Nanobody design against a DPANN nucleotidyltransferase domain-containing protein

The target is a nucleotidyltransferase domain-containing protein from the DPANN group of archaea, possibly just one domain of it. The binding site is a mostly helical surface, with hydrophobic side chains bordered by charged ones. The binder is a 118-residue nanobody.

Target sequence: MKLEEIKNKLNIVKKDKRVIAVLIFGSYARKEYFRDIDICLMLDKEYSLKEMTAIAIKYSGELPDIFDIKIFQKLPVYIRKKILEEGQVLFCKNEDVLYEIANQTLKEFEFYKKIYYTYLDAVAHEK

Starting nanobody sequence: QVQLVEYGGGSVQAGGYLRLSCVASGSLSRFGKVGWYRQAPGKERELVASIIGNSLTRYADSVKGRFTISRDNAKNTVYLQMNSLKPEDTAVYYCAATFTGSDDMDYWGQGTQVTVSS

Computed backbone of the complex, before any changes:
């Protein structure tokens, strides 16, 4: 499935006022072998877990099964940072809000960066 | 230890254009945020443009629509395309980078002079 085709299928998401940006990430974005196309929906704010889960379920049912739908605000900070680093923005309704969410994600990760890299070093040295 | 070196500064007439380059001695991909700052004589250093990841950009209001920041991790280079230059754009331009998204940049270049004459 080509990127233009993916964007066209995601047009129903553009109408949702809660969604301010959509990113593609994972193996598809890295141009590697993939079974699923990882799609991240970035919401305009953090909703309750129940609401965010309902959004993910709604679009998983309405979109092709090859799409793996994730909600940005539900993800752990290290995954959110990864998406921002390697992902591609498919559409964005407000660039300033997107930038601020990204900037806050990087600041949040800075708080835990020492613990995270210490863990990676420990795992590498155990094997 | 990362070093940042700016290139492409110089003198141009108002309405002209310049493209600045900032080359990193290490892997640029390690930096979560990279930016361009400038300092005019007698003024405090100010943010001109920043980029998070490959595409998330922010600009100072005074340069929005005229300047474009971009990043090429394969070449370890960040660029600032400056169009429609004005005399008030005259400053020393600095490249800066941080590993995360801290408001304080970890690494700074030596700066390159940009002079825009009437």

All structures and binding changes here are computed predictions, not laboratory observations. Residues are numbered sequentially along each chain, without an antibody numbering scheme.

At the start, the nanobody's CDR2 loop lies across the target's Leu84, Leu98, Tyr99, Ala102 and Leu106. CDR1 reaches the target's Asn103, and CDR3 meets its Lys107 and Glu110. Each candidate is made from, and compared with, the best design so far, called the template. Swaps are always in the nanobody.

1. Q: A candidate swaps Thr57 to Ile in CDR2 and Gly101 to Tyr in CDR3. Thr57 only grazes the target's Tyr99, and Gly101 its Asn103, Leu106 and Lys107. Is this a stronger or weaker predicted binder than the template? A: Neither; it is about on par, and the template stays. Ile57 remains marginal, while Tyr101 rests on the target's Leu106 and Lys107. The added contact brings no evident net benefit.

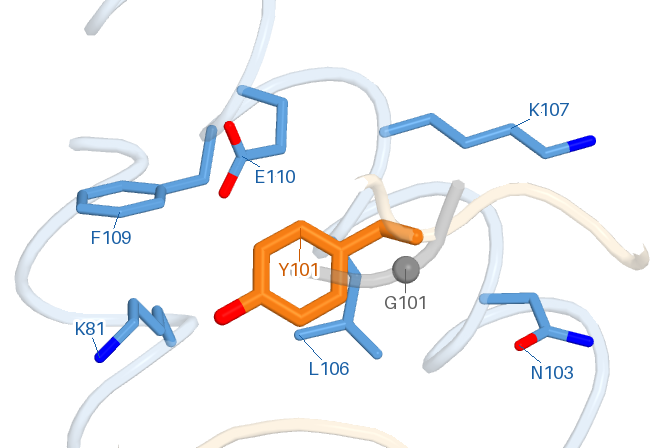
Gly101 to Tyr, with the old residue in gray, the new one in orange and target residues, including Leu106 and Lys107, in blue. Only one of the repeated predictions is pictured each time, with dashes for its possible hydrogen bonds; the discussion ignores those that don't recur across predictions.

2. Q: Gly32 in CDR1 is just within reach of the target's Leu106. Does Gly32 to Ile hurt predicted binding? A: No, it helps, and this candidate becomes the template. Ile32 packs against the target's Glu85 and Leu106, probably covering greasy surface that glycine leaves open. Elsewhere, the nanobody's Ser50 and Leu56 gain packing on the target's Tyr99 and Val89 respectively, and framework Lys64 forms a salt bridge with the target's Asp96.

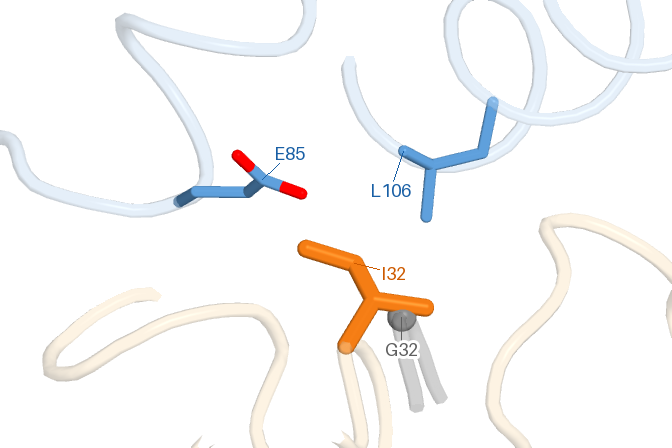
Gly32 to Ile, beside the target's Glu85 and Leu106.

3. Q: Asp103 in CDR3 hydrogen-bonds to the target's Asn103 and makes a salt bridge with its Lys107. Should Asp103 to Ile go into affinity maturation? A: No; it is predicted to undermine binding severely. Ile103 finds no lasting contact, and the nanobody's Ile52 slips off the target's Asn103. The likely cause is that a hydrocarbon side chain can neither pair with lysine's charge nor accept a hydrogen bond.

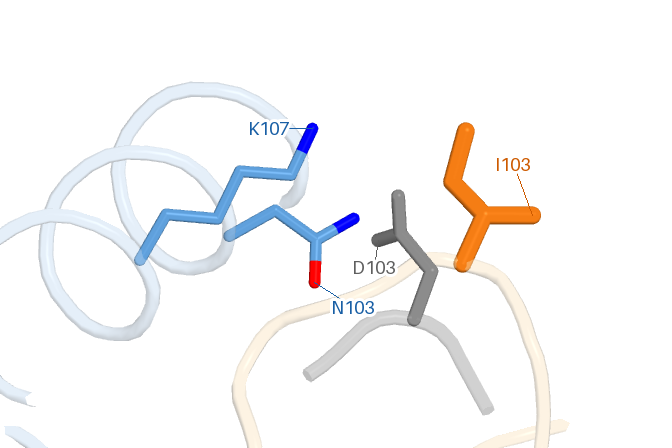
Asp103 to Ile, with the target's Asn103 and Lys107.

4. Q: Val34 in CDR1 has no stable contact with the target. Does the Val34 to Leu candidate lose predicted affinity? A: No, affinity is about preserved, and the template stands. Leu34 also stays clear of the target. The nanobody's Asp103 loses its hydrogen bond to the target's Asn103, which suggests that this bond alone is dispensable.

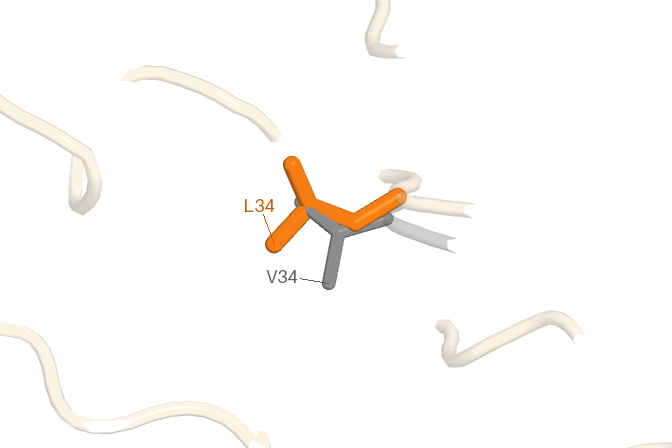
Val34 to Leu, with no target residue near enough to draw.

5. Q: Asp103 to Tyr replaces the same partner of the target's Asn103 and Lys107. Is the candidate expected to bind more strongly or more weakly? A: More weakly, so Asp103 stays. Tyr103 lies against the target's Lys107 but makes neither polar bond. That packing may explain why it fares less badly than isoleucine, while the missing negative charge plausibly explains both losses.

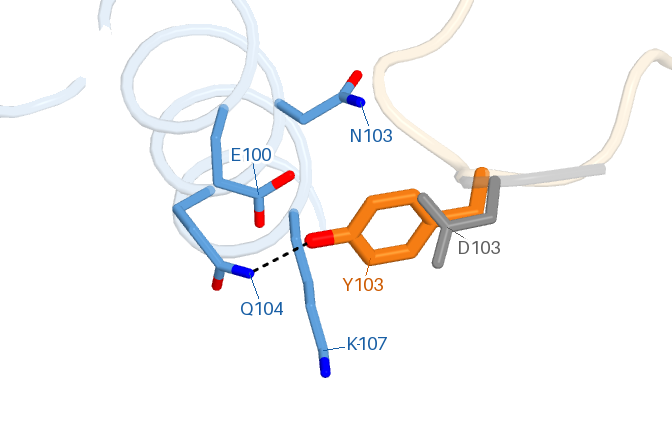
Asp103 to Tyr, near the target's Glu100, Asn103, Gln104 and Lys107.

6. Q: Asn54 in CDR2 hydrogen-bonds to the backbone of the target's Glu85, while Phe99 in CDR3 makes no lasting contact. Do Asn54 to Arg and Phe99 to Asp together hurt predicted binding? A: No, they help, and both enter the template. Arg54 hydrogen-bonds to the backbone of the target's Ala29 and Glu86 and packs on Glu86. Asp99 gains no firm partner. Arginine's reach and positive charge seem suited to this acidic edge, but the paired swaps leave the credit unassigned.

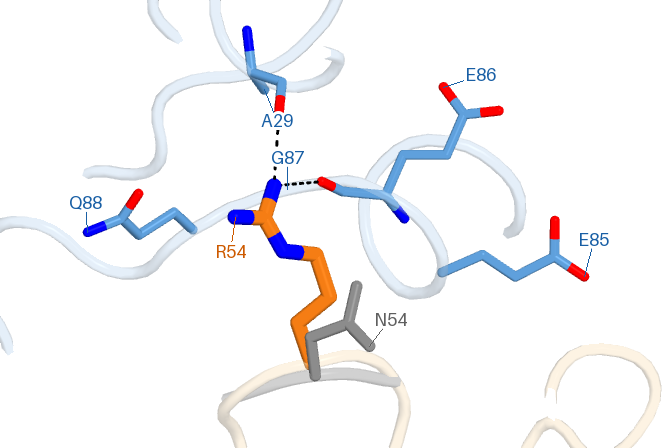
Asn54 to Arg, with the target's Ala29, Glu85 and Glu86.

7. Q: Leu56 in CDR2 sits against the target's Val89 and Leu98. Should Leu56 to Ile go into affinity maturation? A: Yes; it is predicted to boost binding and joins the template. Ile56 keeps the target's Leu98 and trades Val89 for Tyr99 and Ala102. The two side chains are equal in size, so shape is the likely reason: branching nearer the backbone seems to fit this hydrophobic patch better.

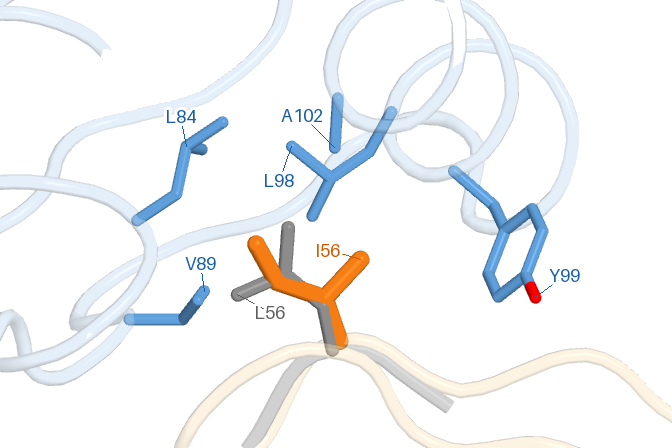
Leu56 to Ile, among the target's Leu84, Val89, Leu98, Tyr99 and Ala102.

8. Q: Ile52 in CDR2 covers the target's Tyr99, Ala102, Asn103 and Leu106. Does Ile52 to Leu cost predicted affinity? A: No, affinity holds about level, and Ile52 is retained. Leu52 keeps all those contacts except Asn103. The nanobody's Lys33 gains packing on the target's Leu106, while its Thr100 comes off the target's Glu110. This spot apparently accepts either hydrophobic shape.

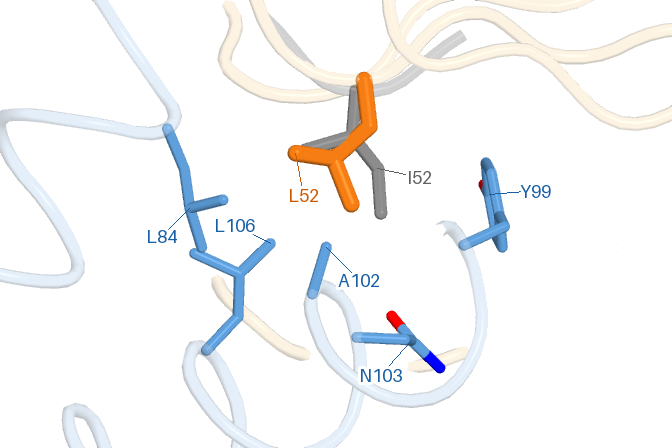
Ile52 to Leu, facing the target's Tyr99, Ala102, Asn103 and Leu106.

9. Q: The nanobody's Asp99 only brushes the target's Glu110. Does Asp99 to Arg give a stronger or weaker predicted binder? A: Neither, and the template is unchanged. Arg99 makes no persistent contact, which probably explains why reversing the charge matters so little.

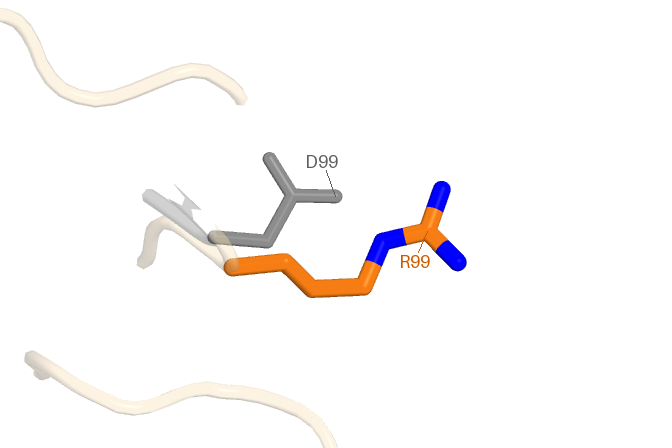
Asp99 to Arg, with no target residue close enough to show.

10. Q: Ile32 packs on the target's Glu85 and Leu106, and Ile56 on its Leu98, Tyr99 and Ala102. Do Ile32 to Leu and Ile56 to Leu hurt predicted binding? A: Yes, badly, so both isoleucines stay. Leu32 keeps the old contacts and adds the target's Lys81, while Leu56 returns to its Val89 and Leu98. Undoing the gain of candidate 7 likely contributes. Leu32 may cost something too, but its contacts do not show why, and it is not tested alone.

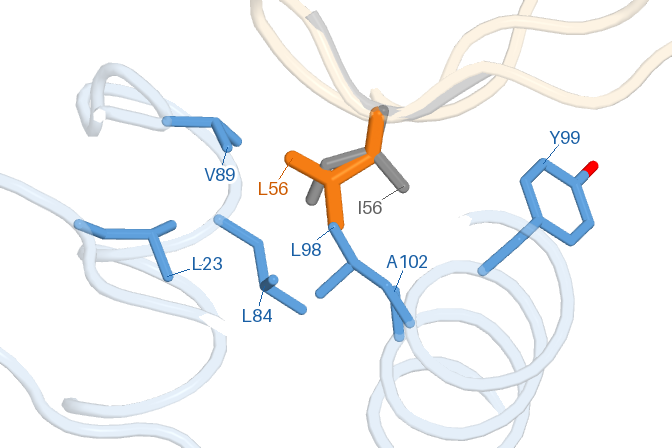
Ile56 to Leu, with the target's Val89, Leu98, Tyr99 and Ala102.

11. Q: Ser55 in CDR2 skims the target's Gly87, Gln88 and Val89. Should Ser55 to Asn go into affinity maturation? A: It is optional; predicted binding seems unaffected, and the template keeps serine. Asn55 packs on the target's Val89 and hydrogen-bonds to its backbone. The nanobody's Ile56 also reaches Val89, and its Asp103 packs on the target's Lys107. The new bond may merely replace one to water.

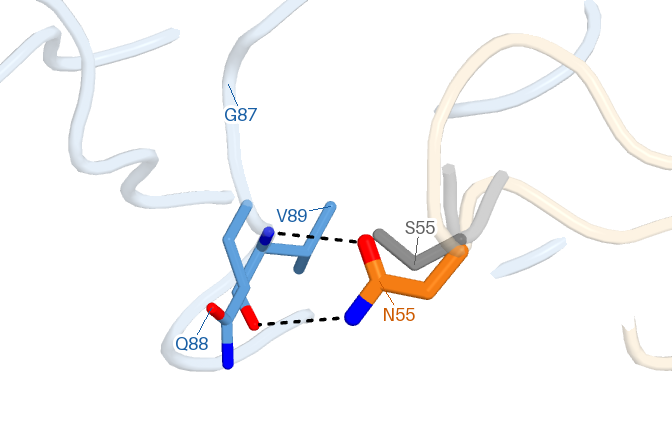
Ser55 to Asn, alongside the target's Gly87, Gln88 and Val89.

12. Q: Arg54 bonds to the backbone of the target's Ala29 and Glu86 and leans on Glu86. Does the Arg54 to Asn candidate lose predicted affinity? A: No, affinity is roughly preserved, and Arg54 stays. Asn54 regains its hydrogen bond to the backbone of the target's Glu85, so either arrangement seems to serve. This casts doubt on arginine as the source of the gain in candidate 6. Removing the nanobody's Phe99 may have mattered, though the contacts do not explain how.

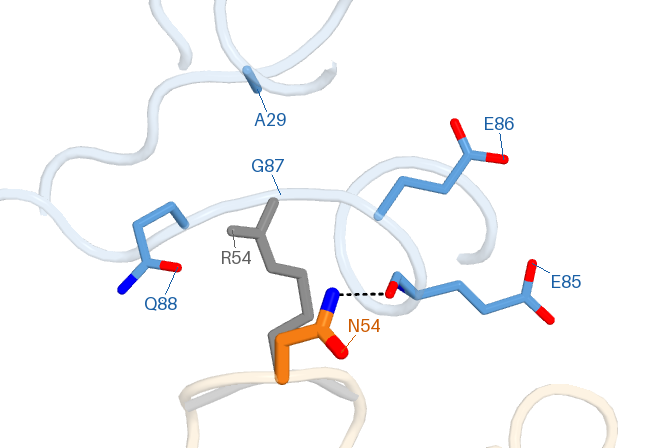
Arg54 to Asn, near the target's Ala29, Glu85 and Glu86.

13. Q: Thr100 in CDR3 rests on the target's Glu110. Is the Thr100 to Glu candidate a stronger or weaker predicted binder? A: Neither; it is about level, and the template remains. Glu100 puts a negative charge near the target's own. Water may screen the repulsion, and candidate 8 already suggests that the threonine contact is expendable.

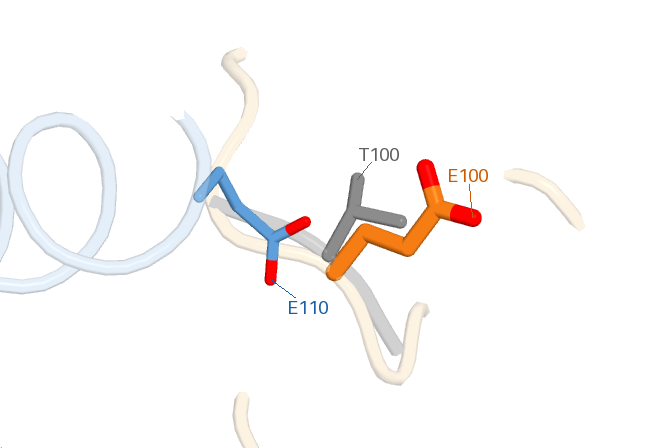
Thr100 to Glu, next to the target's Glu110.

14. Q: Ile52 lies on the target's Tyr99, Ala102, Asn103 and Leu106, while Ser102 in CDR3 scarcely meets its Glu110. Do Ile52 to Arg and Ser102 to Arg hurt predicted binding? A: Yes, severely, and neither is kept. No reliable bound arrangement emerges, so new contacts cannot be described. Forcing a long, charged side chain onto the largely hydrophobic patch under position 52 is a plausible cause, but Arg102 cannot be ruled out.

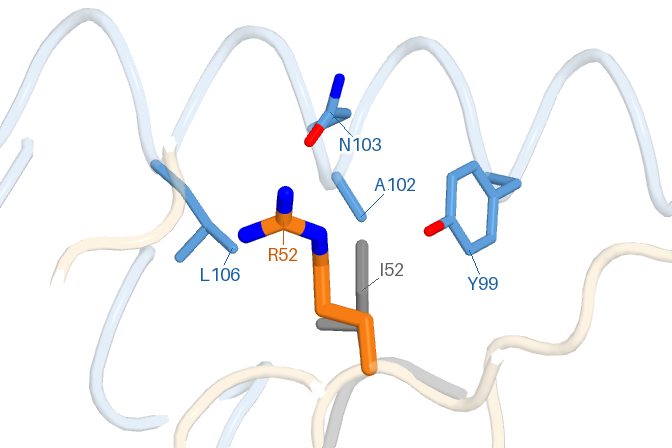
Ile52 to Arg, laid onto the earlier design's pose, with the target's Tyr99, Ala102, Asn103 and Leu106.

15. Q: Ile56 contacts the target's Leu98, Tyr99 and Ala102, and the backbone of Gly101 now hydrogen-bonds to its Glu110. Should Ile56 to Tyr and Gly101 to Tyr go into affinity maturation? A: No; together they are predicted to weaken binding greatly. Tyr56 keeps the old contacts and adds packing and a backbone hydrogen bond at the target's Leu84. Tyr101 lies on the target's Leu106, Lys107 and Glu110 but loses the hydrogen bond. The nanobody's Thr57 bonds to the target's Glu95, yet Ile32 loses the target's Glu85 and Arg54 its Glu86. Bulk may be displacing the loops. Tyr56 is the likelier cause, since candidate 1 tolerates Tyr101, although on a different template.

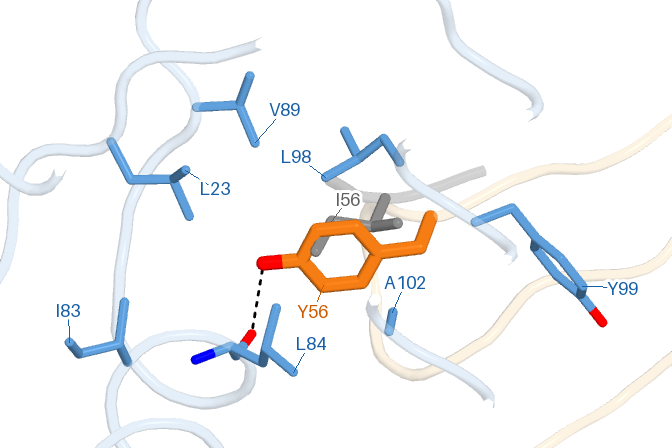
Ile56 to Tyr, among the target's Leu84, Val89, Leu98, Tyr99 and Ala102.

16. Q: Arg54 engages the target's Ala29 and Glu86, and Ile56 its Leu98, Tyr99 and Ala102. Does a candidate with Arg54 to Gly and Ile56 to Leu lose predicted affinity? A: Yes, affinity is lost, and the template stands. Gly54 only grazes the target's Leu84 and Glu85, Leu56 shifts back to its Val89 and Leu98, and the nanobody's Thr100 leaves the target's Glu110. Leucine at 56 could account for the decline by itself, so glycine's share is unknown.

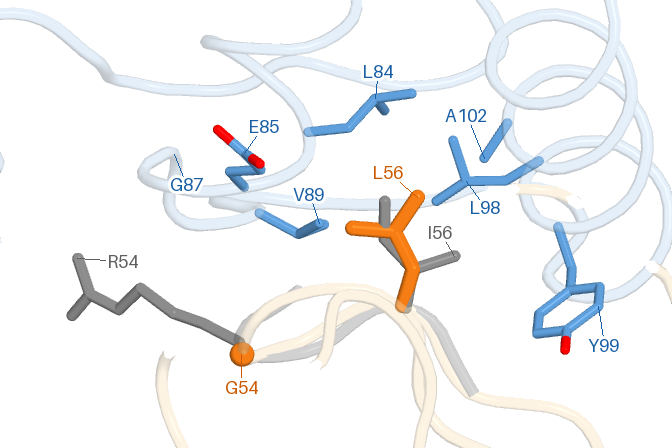
Arg54 to Gly and Ile56 to Leu, with the target's Leu84, Glu85, Val89, Leu98, Tyr99 and Ala102.

The best design overall is candidate 7, carrying Gly32 to Ile, Asn54 to Arg, Leu56 to Ile and Phe99 to Asp. It is predicted to bind far better than the starting nanobody, with a confidently modelled interface.

Final nanobody sequence: QVQLVEYGGGSVQAGGYLRLSCVASGSLSRFIKVGWYRQAPGKERELVASIIGRSITRYADSVKGRFTISRDNAKNTVYLQMNSLKPEDTAVYYCAATDTGSDDMDYWGQGTQVTVSS

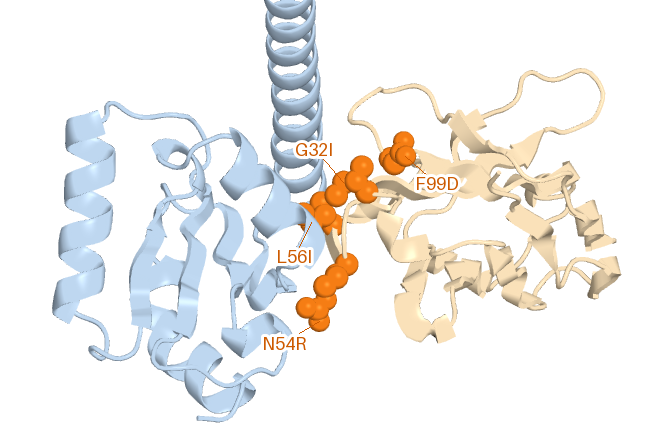
The final complex, with the target in pale blue, the nanobody in pale orange and side chains that differ from the start as orange spheres.

For this target, the predictions favor medium-sized hydrophobic side chains over the helical surface: isoleucine at nanobody position 32 against the target's Glu85 and Leu106, isoleucine at 56 against its Leu98, Tyr99 and Ala102, and isoleucine or leucine at 52. They also favor aspartate at nanobody position 103, paired with the target's Lys107. At 54, either arginine or asparagine can bond to the target's backbone. The nanobody's Lys33 meets the target's Asn103, Ser50 and Arg58 meet its Tyr99, and Lys64 meets its Asp96, though no swap tests these four.

Nanobody positions 34, 55, 99 and 100 tolerate the single swaps tried, and extra contacts alone do not ensure better predicted binding. The predictions argue against losing the charge at 103 or returning to leucine at 56. Tyrosine at 56 and arginine at 52 also look best avoided, although each is tested only alongside another swap.